The starting design is a 92-residue minibinder against an archaeal WD40 repeat domain-containing protein.

Target sequence: MILSAGYVVALDDGMISWRPNFGRRNNYRMQYPASVLLGMKGPTGSCESIVIGDVKGNVIRLSLPRLELLDAYETSNTVVRSLCRVSSTSDKILVGNETGDVWLVGRDVPNEVVMLFKHEDSITSIRTIDNQIIIQSGWSKFTYDWEGLIISNTNKNDIFEDKIRQRSNRRSRLLEMKSERYTHGNILDMPIIS

Starting design: SLRDEARAAFERVRPRVRRYLRRQRRRVQAGDDGEFEAFRFPPVEIDGGRIPTPQIVNFAAESEEETERQLERIQEIFERNVVRRLRELRRQ

Structure prediction before any mutation:
């Protein structure tokens, strides 16, 4: 049975289901509802596992297609909001939560779970680039080194994200000359008052 | 009428789900995926209550035709879940 295509659905009651385009379904029941999911690509380029954060700070990894428990980590007792694989060749995962904690989990992590630092506010997204940790929090983006020192922050109020969203809504951008500035000005990106 | 309500809720997000599925396929075809992000449906408000909805991680379709079949399957799961939850709420 070949299960290279399909999807995982997480229901609000803690049920995790693998639903291949063809073949058998498999299920796994979590103790607490999932709050964030991340598909993990294997060496062959197919998704071989899924990492799941729950509303109580647990992070687990399940195999695909069988949904067998591979790893389980406990962080803090708060909602996991973001998961990011450190690199395409690593099984280490950066974990961001509702209270701003940044964790690193993995089999090769010391004690399997390490708190790296604390961001001052809720984390909506974590990514890594060039040995830096980039955190989206609210409408701001913060760049940290791995020791938790702020390298930079971008105070812009999502002008770039608004431009991307509006470009998407306004069809193709074939006329764009690699310019992010092809917009209709203030009417497209200016949610200003109230 | 429950079925119509669930369908209407899905229709409001159908273009976003389709866009997500197509994006996942393009990323896999380009060979630059290290991880697969999830799509999260917004909660559905019906009868003064909010019905929680699923999250889905798609592992790419092989064609546009398969993408549309996946969309149909996802719609069925969404609608069935909403109808089930509404029946539970109204039985009380």
């Amino acid at each position: 049975m070949i299960l290279s295509a399909g999807y995982v659905v997480a229901l609000d009651d803690g049920m995790i289901s693998w639903r291949p385009n063809f073949g058998r379904r498999n299920n796994y029941r979590m103790q607490y509802p999932a709050s964030v999911l991340l598909g993990m690509k294997g060496p062959t380029g197919s998704c071989e596992s899924i990492v799941i954060g729950d509303v109580k700070g647990n992070v687990i990894r399940l195999s695909l297609p069988r949904l067998e428990l591979l790893d389980a980590y406990e962080t803090s007792n708060t909602v996991v909001r973001s998961l990011c694989r450190v690199s395409s060749t690593s099984d280490k995962i950066l974990v961001g939560n509702e209270t701003g904690d940044v964790w690193l989990v993995g089999r090769d992590v010391p004690n399997e779970v390490v708190m790296l630092f604390k961001h001052e506010d809720s984390i909506t997204s974590i990514r890594t680039i060039d040995n830096q940790i980039i955190i989206q929090s609210g409408w701001s983006k913060f760049t940290y080194d791995w020791e938790g020192l702020i390298i930079s922050n971008t105070n812009k109020n999502d002008i770039f994200e608004d431009k991307i969203r509006q470009r998407s809504n306004r069809r193709s951008r074939l006329l764009e000359m690699k310019s992010e500035r092809y917009t209709h000005g203030n009417i497209l990106d200016m949610p200003i008052i109230s | 009428s429950l079925r119509d309500e669930a369908r209407a809720a899905f229709e409001r997000v159908r273009p976003r789900v389709r866009r997500y599925l197509r994006r996942q396929r393009r990323r896999v075809q380009a060979g630059d995926d290290g991880e697969f992000e999830a799509f999260r449906f917004p909660p559905v408000e019906i009868d003064g209550g909010r019905i929680p909805t699923p999250q889905i991680v798609n592992f790419a379709a092989e064609s546009e035709e398969e993408t549309e079949r996946q969309l149909e399957r996802i719609q069925e799961i969404f609608e069935r879940n909403v109808v089930r939850r509404l029946r539970e709420l109204r039985r009380q």

All structures and binding effects described here are computed predictions, and none is an experimental result.

Strand 3 of the binder runs alongside a target strand, with binder Q55, V57 and F59 forming backbone hydrogen bonds to target A10, V8 and G6, respectively. Binder helix 2 lies against target Y7, R19 and N21 and reaches target D12, while a binder loop carrying E35 and F36 rests on target L38, G39, K41 and R85. Each mutant carries one substitution in the binder and is compared with the running best, initially the starting design.

## Mutant 1: N58H

N58H may render the binder less potent than the running best in predicted binding. Binder N58, on strand 3, only grazes target G6 and Y7, and histidine does the same, so the contacts do not explain the decline. A bulkier side chain may be harder to accommodate here. N58 is kept.

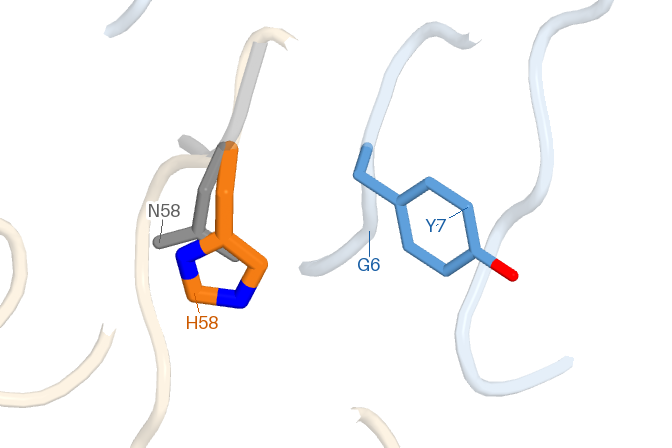
N58H is shown with the old side chain in gray, the new one in orange, and target G6 and Y7 in blue. These views use one predicted model apiece and draw its polar contacts as dashes; the text follows the consensus of the predictions, so the two can differ.

## Mutant 2: I56K

Relative to the running best, I56K is predicted to strongly disfavor complex formation. Binder I56 projects from strand 3 onto target Y7 and V9, whereas the lysine mutant cannot be placed reliably on the target. A branched, nonpolar residue suits both the strand and these neighbors, and a flexible, charged one probably suits neither. I56 is kept.

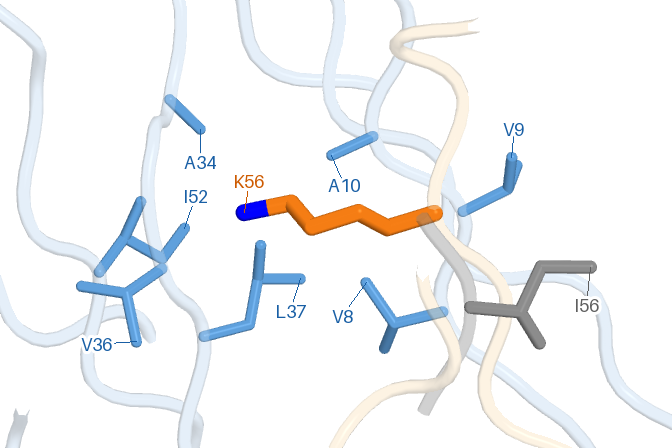
I56K is overlaid on the earlier design's pose, with nearby target residues including V8, V9, A10 and L37.

## Mutant 3: R73I

The R73I change seems to hurt modelled binding. On helix 2, binder R73 lies against target Y7 and N21 and hydrogen-bonds to the backbone of the latter. Isoleucine retains only the Y7 contact. Nearby, binder N58 settles against target Y7, while binder F59 loses its packing with target G6 and Y7. The position may need a side chain capable of hydrogen bonding. The substitution is dropped.

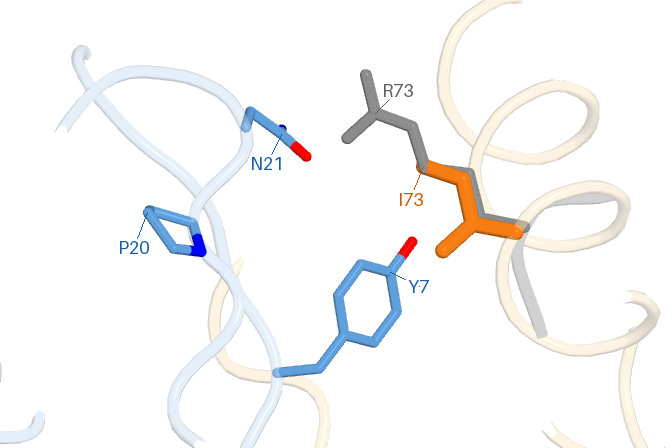
R73I is shown with target Y7, P20 and N21.

## Mutant 4: G34D

The G34D change leaves the binder's predicted affinity about the same. The loop glycine only brushes target K41. With aspartate, the binder backbone hydrogen-bonds to target K41 and R85, and the residue rests on target S88. However, packing is lost between binder F36 and target K41, and between binder F59 and target Y7, so gains and losses may cancel. G34 is kept.

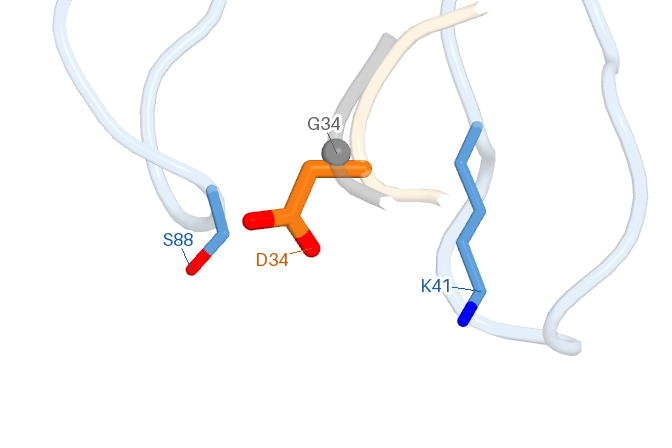
G34D is shown beside target K41 and S88.

## Mutant 5: V57Y

V57Y is expected to render the binder far less potent than the running best. Binder V57 pairs its backbone with target V8 and fits its side chain against target L37 and I50. With tyrosine, no dependable bound arrangement emerges. The large ring probably overfills this hydrophobic site and disturbs the strand pairing. V57 is kept.

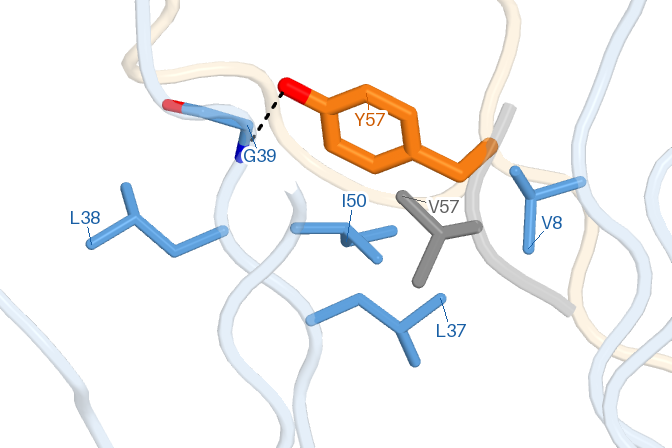
V57Y is shown among target V8, L37, L38, G39 and I50.

## Mutant 6: R73E

Relative to the running best, R73E seems to favor complex formation in the predictions. Glutamate gives up the arginine's contacts with target N21 and hydrogen-bonds to target Y7, against which binder Q70 now also packs. Together with R73I, this suggests that removing the arginine is not enough and that a polar partner for the tyrosine matters. A negative charge may also suit the neighborhood of target R19. R73E is carried forward.

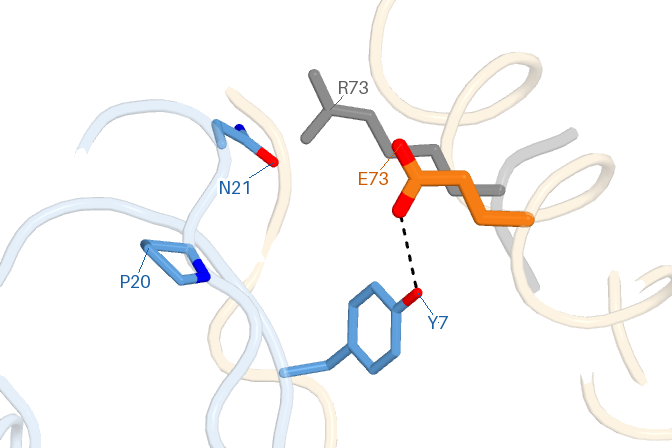
R73E is shown with target Y7, P20 and N21.

## Mutant 7: F39H

The F39H change is predicted to hurt binding. Neither side chain at this binder loop position makes lasting contact with the target. Elsewhere, binder Q55 gains a hydrogen bond to the backbone of target A34 and binder R85 packs against target D12, while binder F59 leaves target Y7. These shifts offer no clear explanation, though phenylalanine may help support the loop. F39 is kept.

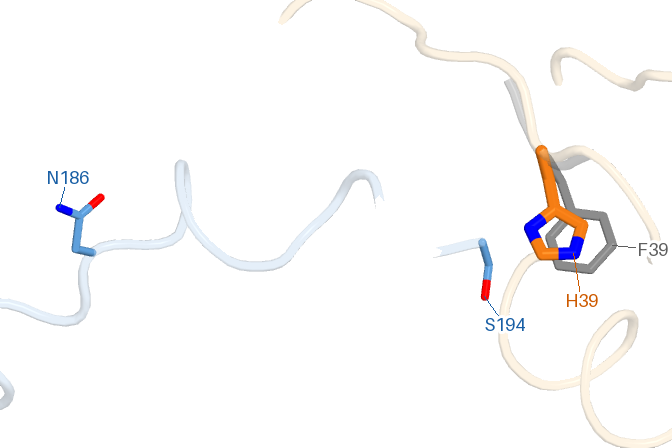
F39H is shown with target N186 and S194.

## Mutant 8: R84M

The R84M change does not appreciably alter computed affinity. Binder R84, on helix 2, forms a salt bridge with target D12, whereas methionine finds no consistent partner. The bridge appears dispensable, perhaps because binder R85 can pair with the same aspartate. With no gain from the substitution, R84 stays.

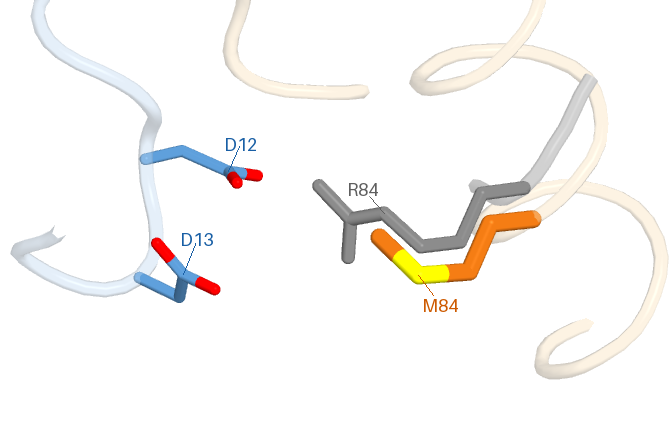
R84M is shown beside target D12 and D13.

## Mutant 9: N58M

N58M may make the binder less potent than the running best, according to the predictions. Methionine packs against target Y7, which asparagine scarcely reaches. Binder A60 also meets target A5, and binder E35 hydrogen-bonds to the backbone of target R85, but binder F59 loses its packing with target G6 and Y7. As with histidine, extra bulk at this strand position may cost more than it contributes. N58 is kept.

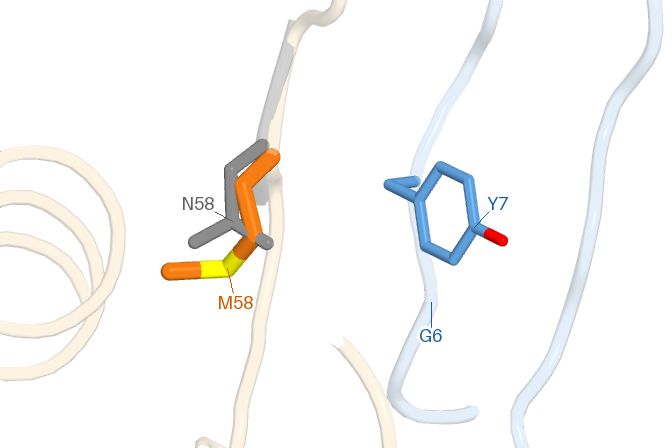
N58M is shown with target G6 and Y7.

## Mutant 10: Y20A

Relative to the running best, Y20A seems to strongly disfavor formation of the modelled complex. Neither residue at this helix 1 position holds a contact with the target. The interface even gains a salt bridge from binder D33 to target K41 and a hydrogen bond from binder Q55 to the backbone of target A34, so it does not account for the loss. Removing a large aromatic side chain may instead undermine the binder's own fold. Y20 is kept.

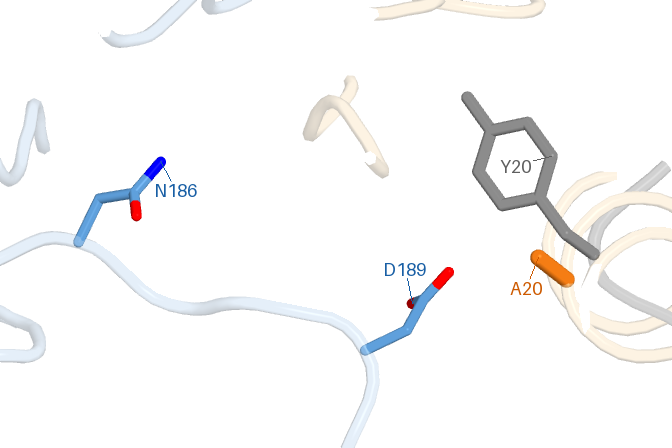
Y20A is shown with target N186 and D189.

## Mutant 11: N58A

The N58A change seems to do essentially nothing to predicted binding. Like asparagine, alanine only skims target G6 and Y7. Binder Q55 gains a hydrogen bond to the backbone of target A34, and binder F59 loses its packing with target Y7. Set beside histidine and methionine, alanine suggests that small size matters more here than the amide group. N58 stays.

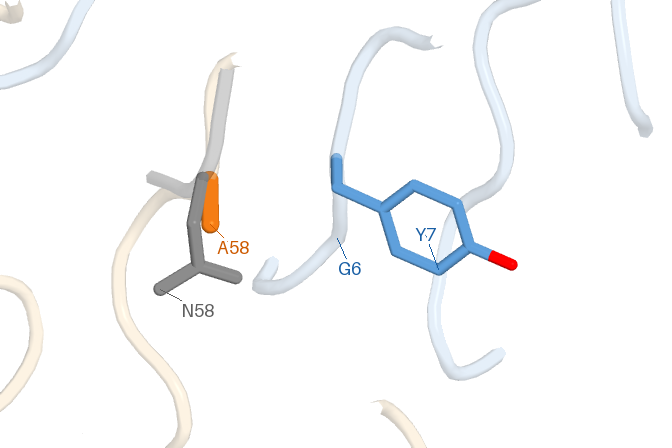
N58A is shown beside target G6 and Y7.

## Mutant 12: P54R

The P54R change decreases the binder's predicted affinity. Proline and arginine both rest on target L11 from the start of strand 3. In the mutant, binder Q55 adds packing and a hydrogen bond with target V36, while binder F59 loses its packing with target G6. Arginine gains no salt bridge, and an unpaired charge beside a nonpolar surface is a plausible cost. The substitution is dropped.

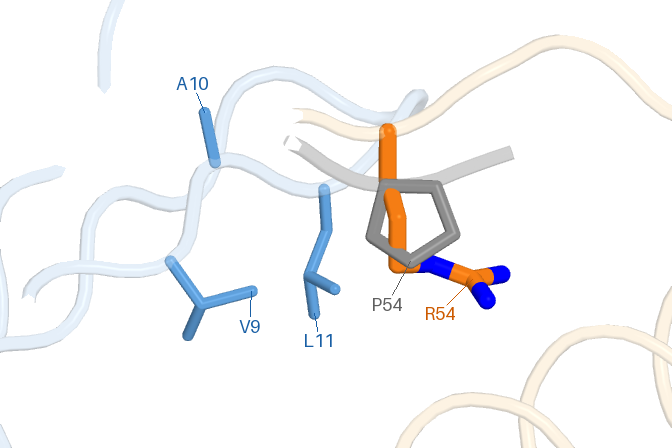
P54R is shown with target V9, A10 and L11.

## Mutant 13: D33F

D33F is predicted to render the binder more potent than the running best. Binder D33 makes only glancing contact with target K41, whereas phenylalanine lies against target loop residues G42, P43 and S88. The backbone of binder G34 now hydrogen-bonds to target K41 and R85, and binder E35 bonds to the backbone of target R85. In exchange, binder D32 loses a hydrogen bond to target K41, and binder F36 and F59 lose packing with target C47 and G6, respectively. Similar backbone bonds bring no net benefit in G34D, which suggests that the ring's packing supplies much of the gain. D33F is carried forward with R73E.

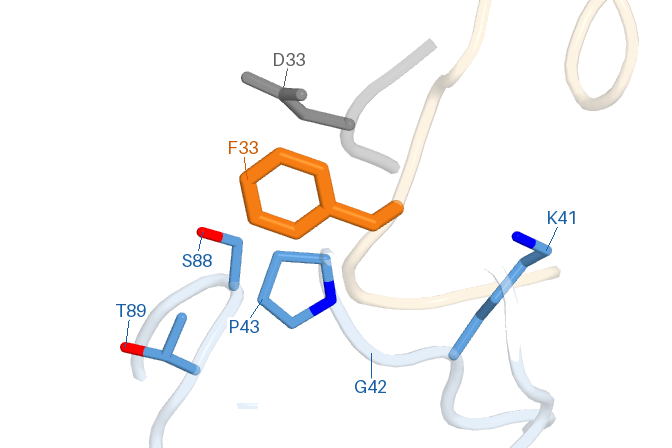
D33F is shown among target K41, G42, P43, S88 and T89.

## Mutant 14: I77Q

Relative to the running best, I77Q is expected to disfavor complex formation. Binder I77, on helix 2, packs against target V9 and R19, and glutamine replaces this packing with a hydrogen bond to that arginine. The new bond, which must compete with water, probably fails to repay the lost nonpolar contact. I77 is kept.

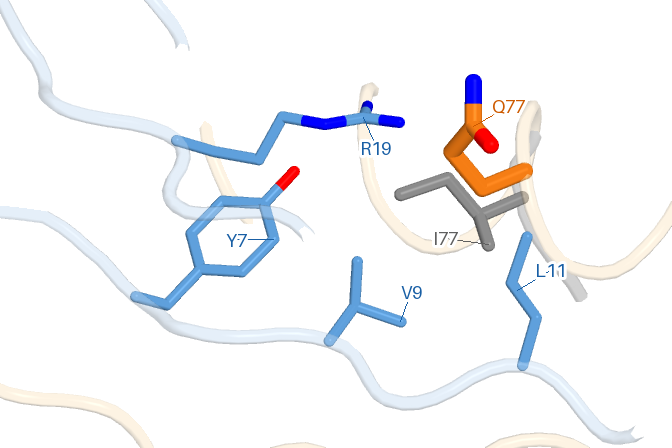
I77Q is shown with target Y7, V9, L11 and R19.

## Mutant 15: P54M

The P54M change seems to help computed binding. Methionine keeps the proline's contact with target L11 and extends to target V9. Binder E73 also gains packing with target Y7 and salt bridges with target R19 and R25, while binder I56 loses its packing with target Y7. Since arginine is also long but fares worse than proline, the benefit probably depends on nonpolar reach, perhaps aided by the new helix contacts. P54M joins D33F and R73E in the running best.

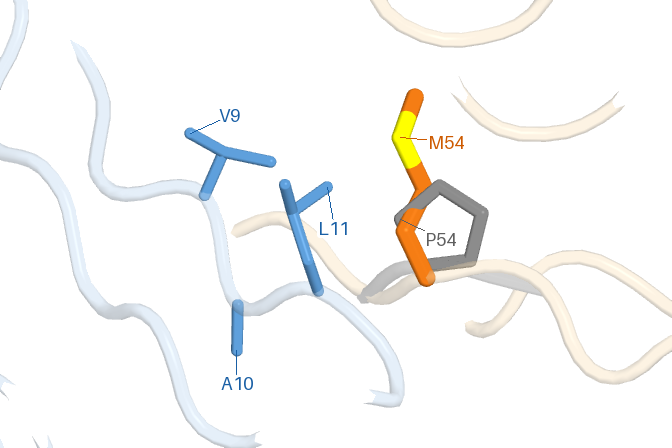
P54M is shown beside target V9, A10 and L11.

## Mutant 16: R40I

The R40I change leaves predicted affinity essentially unaltered. Binder R40 hydrogen-bonds from its loop to the backbone of target S35, whereas isoleucine loses this bond and merely brushes target I192. The bond therefore appears to contribute little overall. R40 stays.

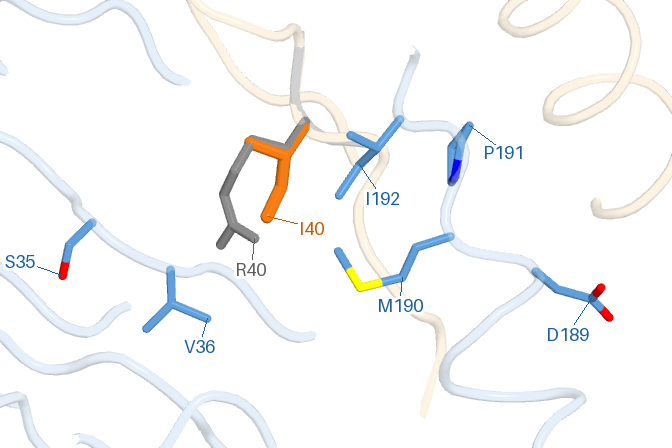
R40I is shown with target S35, V36 and D189 through I192.

## The best design and the target's preferences

The best design combines D33F, P54M and R73E. It ranks far above the start in predicted binding, and its interface is modelled with confidence.

Final design: SLRDEARAAFERVRPRVRRYLRRQRRRVQAGDFGEFEAFRFPPVEIDGGRIPTMQIVNFAAESEEETERQLEEIQEIFERNVVRRLRELRRQ

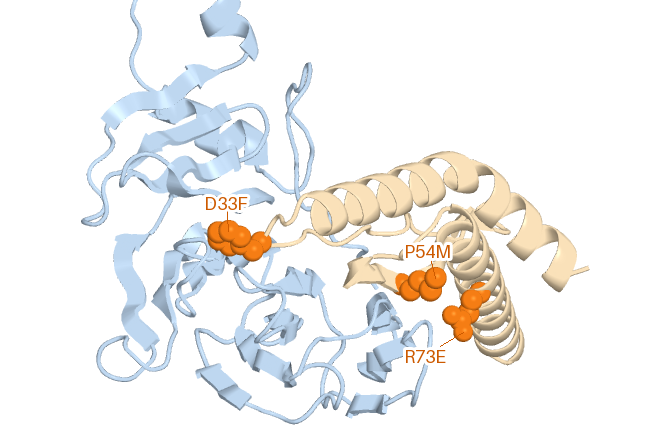
The whole complex shows the target in pale blue and the binder in pale orange, with the side chains changed by D33F, P54M and R73E as orange spheres.

The predictions favor a binder that pairs strand 3 with the target backbone from G6 to A10 and covers the adjoining surface with well-fitted nonpolar side chains. Binder M54 spans target V9 and L11, binder I56 covers target V9, and the compact binder V57 fits against target L37 and I50. On helix 2, they favor glutamate at binder position 73, facing target Y7, R19 and R25, and a hydrophobic residue at 77. In the loop, they favor an aromatic ring at binder position 33, against target G42, P43 and S88.

Within the binder, the polar contacts of R40 and R84 appear replaceable, whereas Y20 and F39 are best retained despite making no lasting target contact. The binder changes to avoid, by these predictions, are positive charge at 54 or 56, a large ring at 57, added bulk at 58, a nonpolar replacement at 73 and a polar one at 77.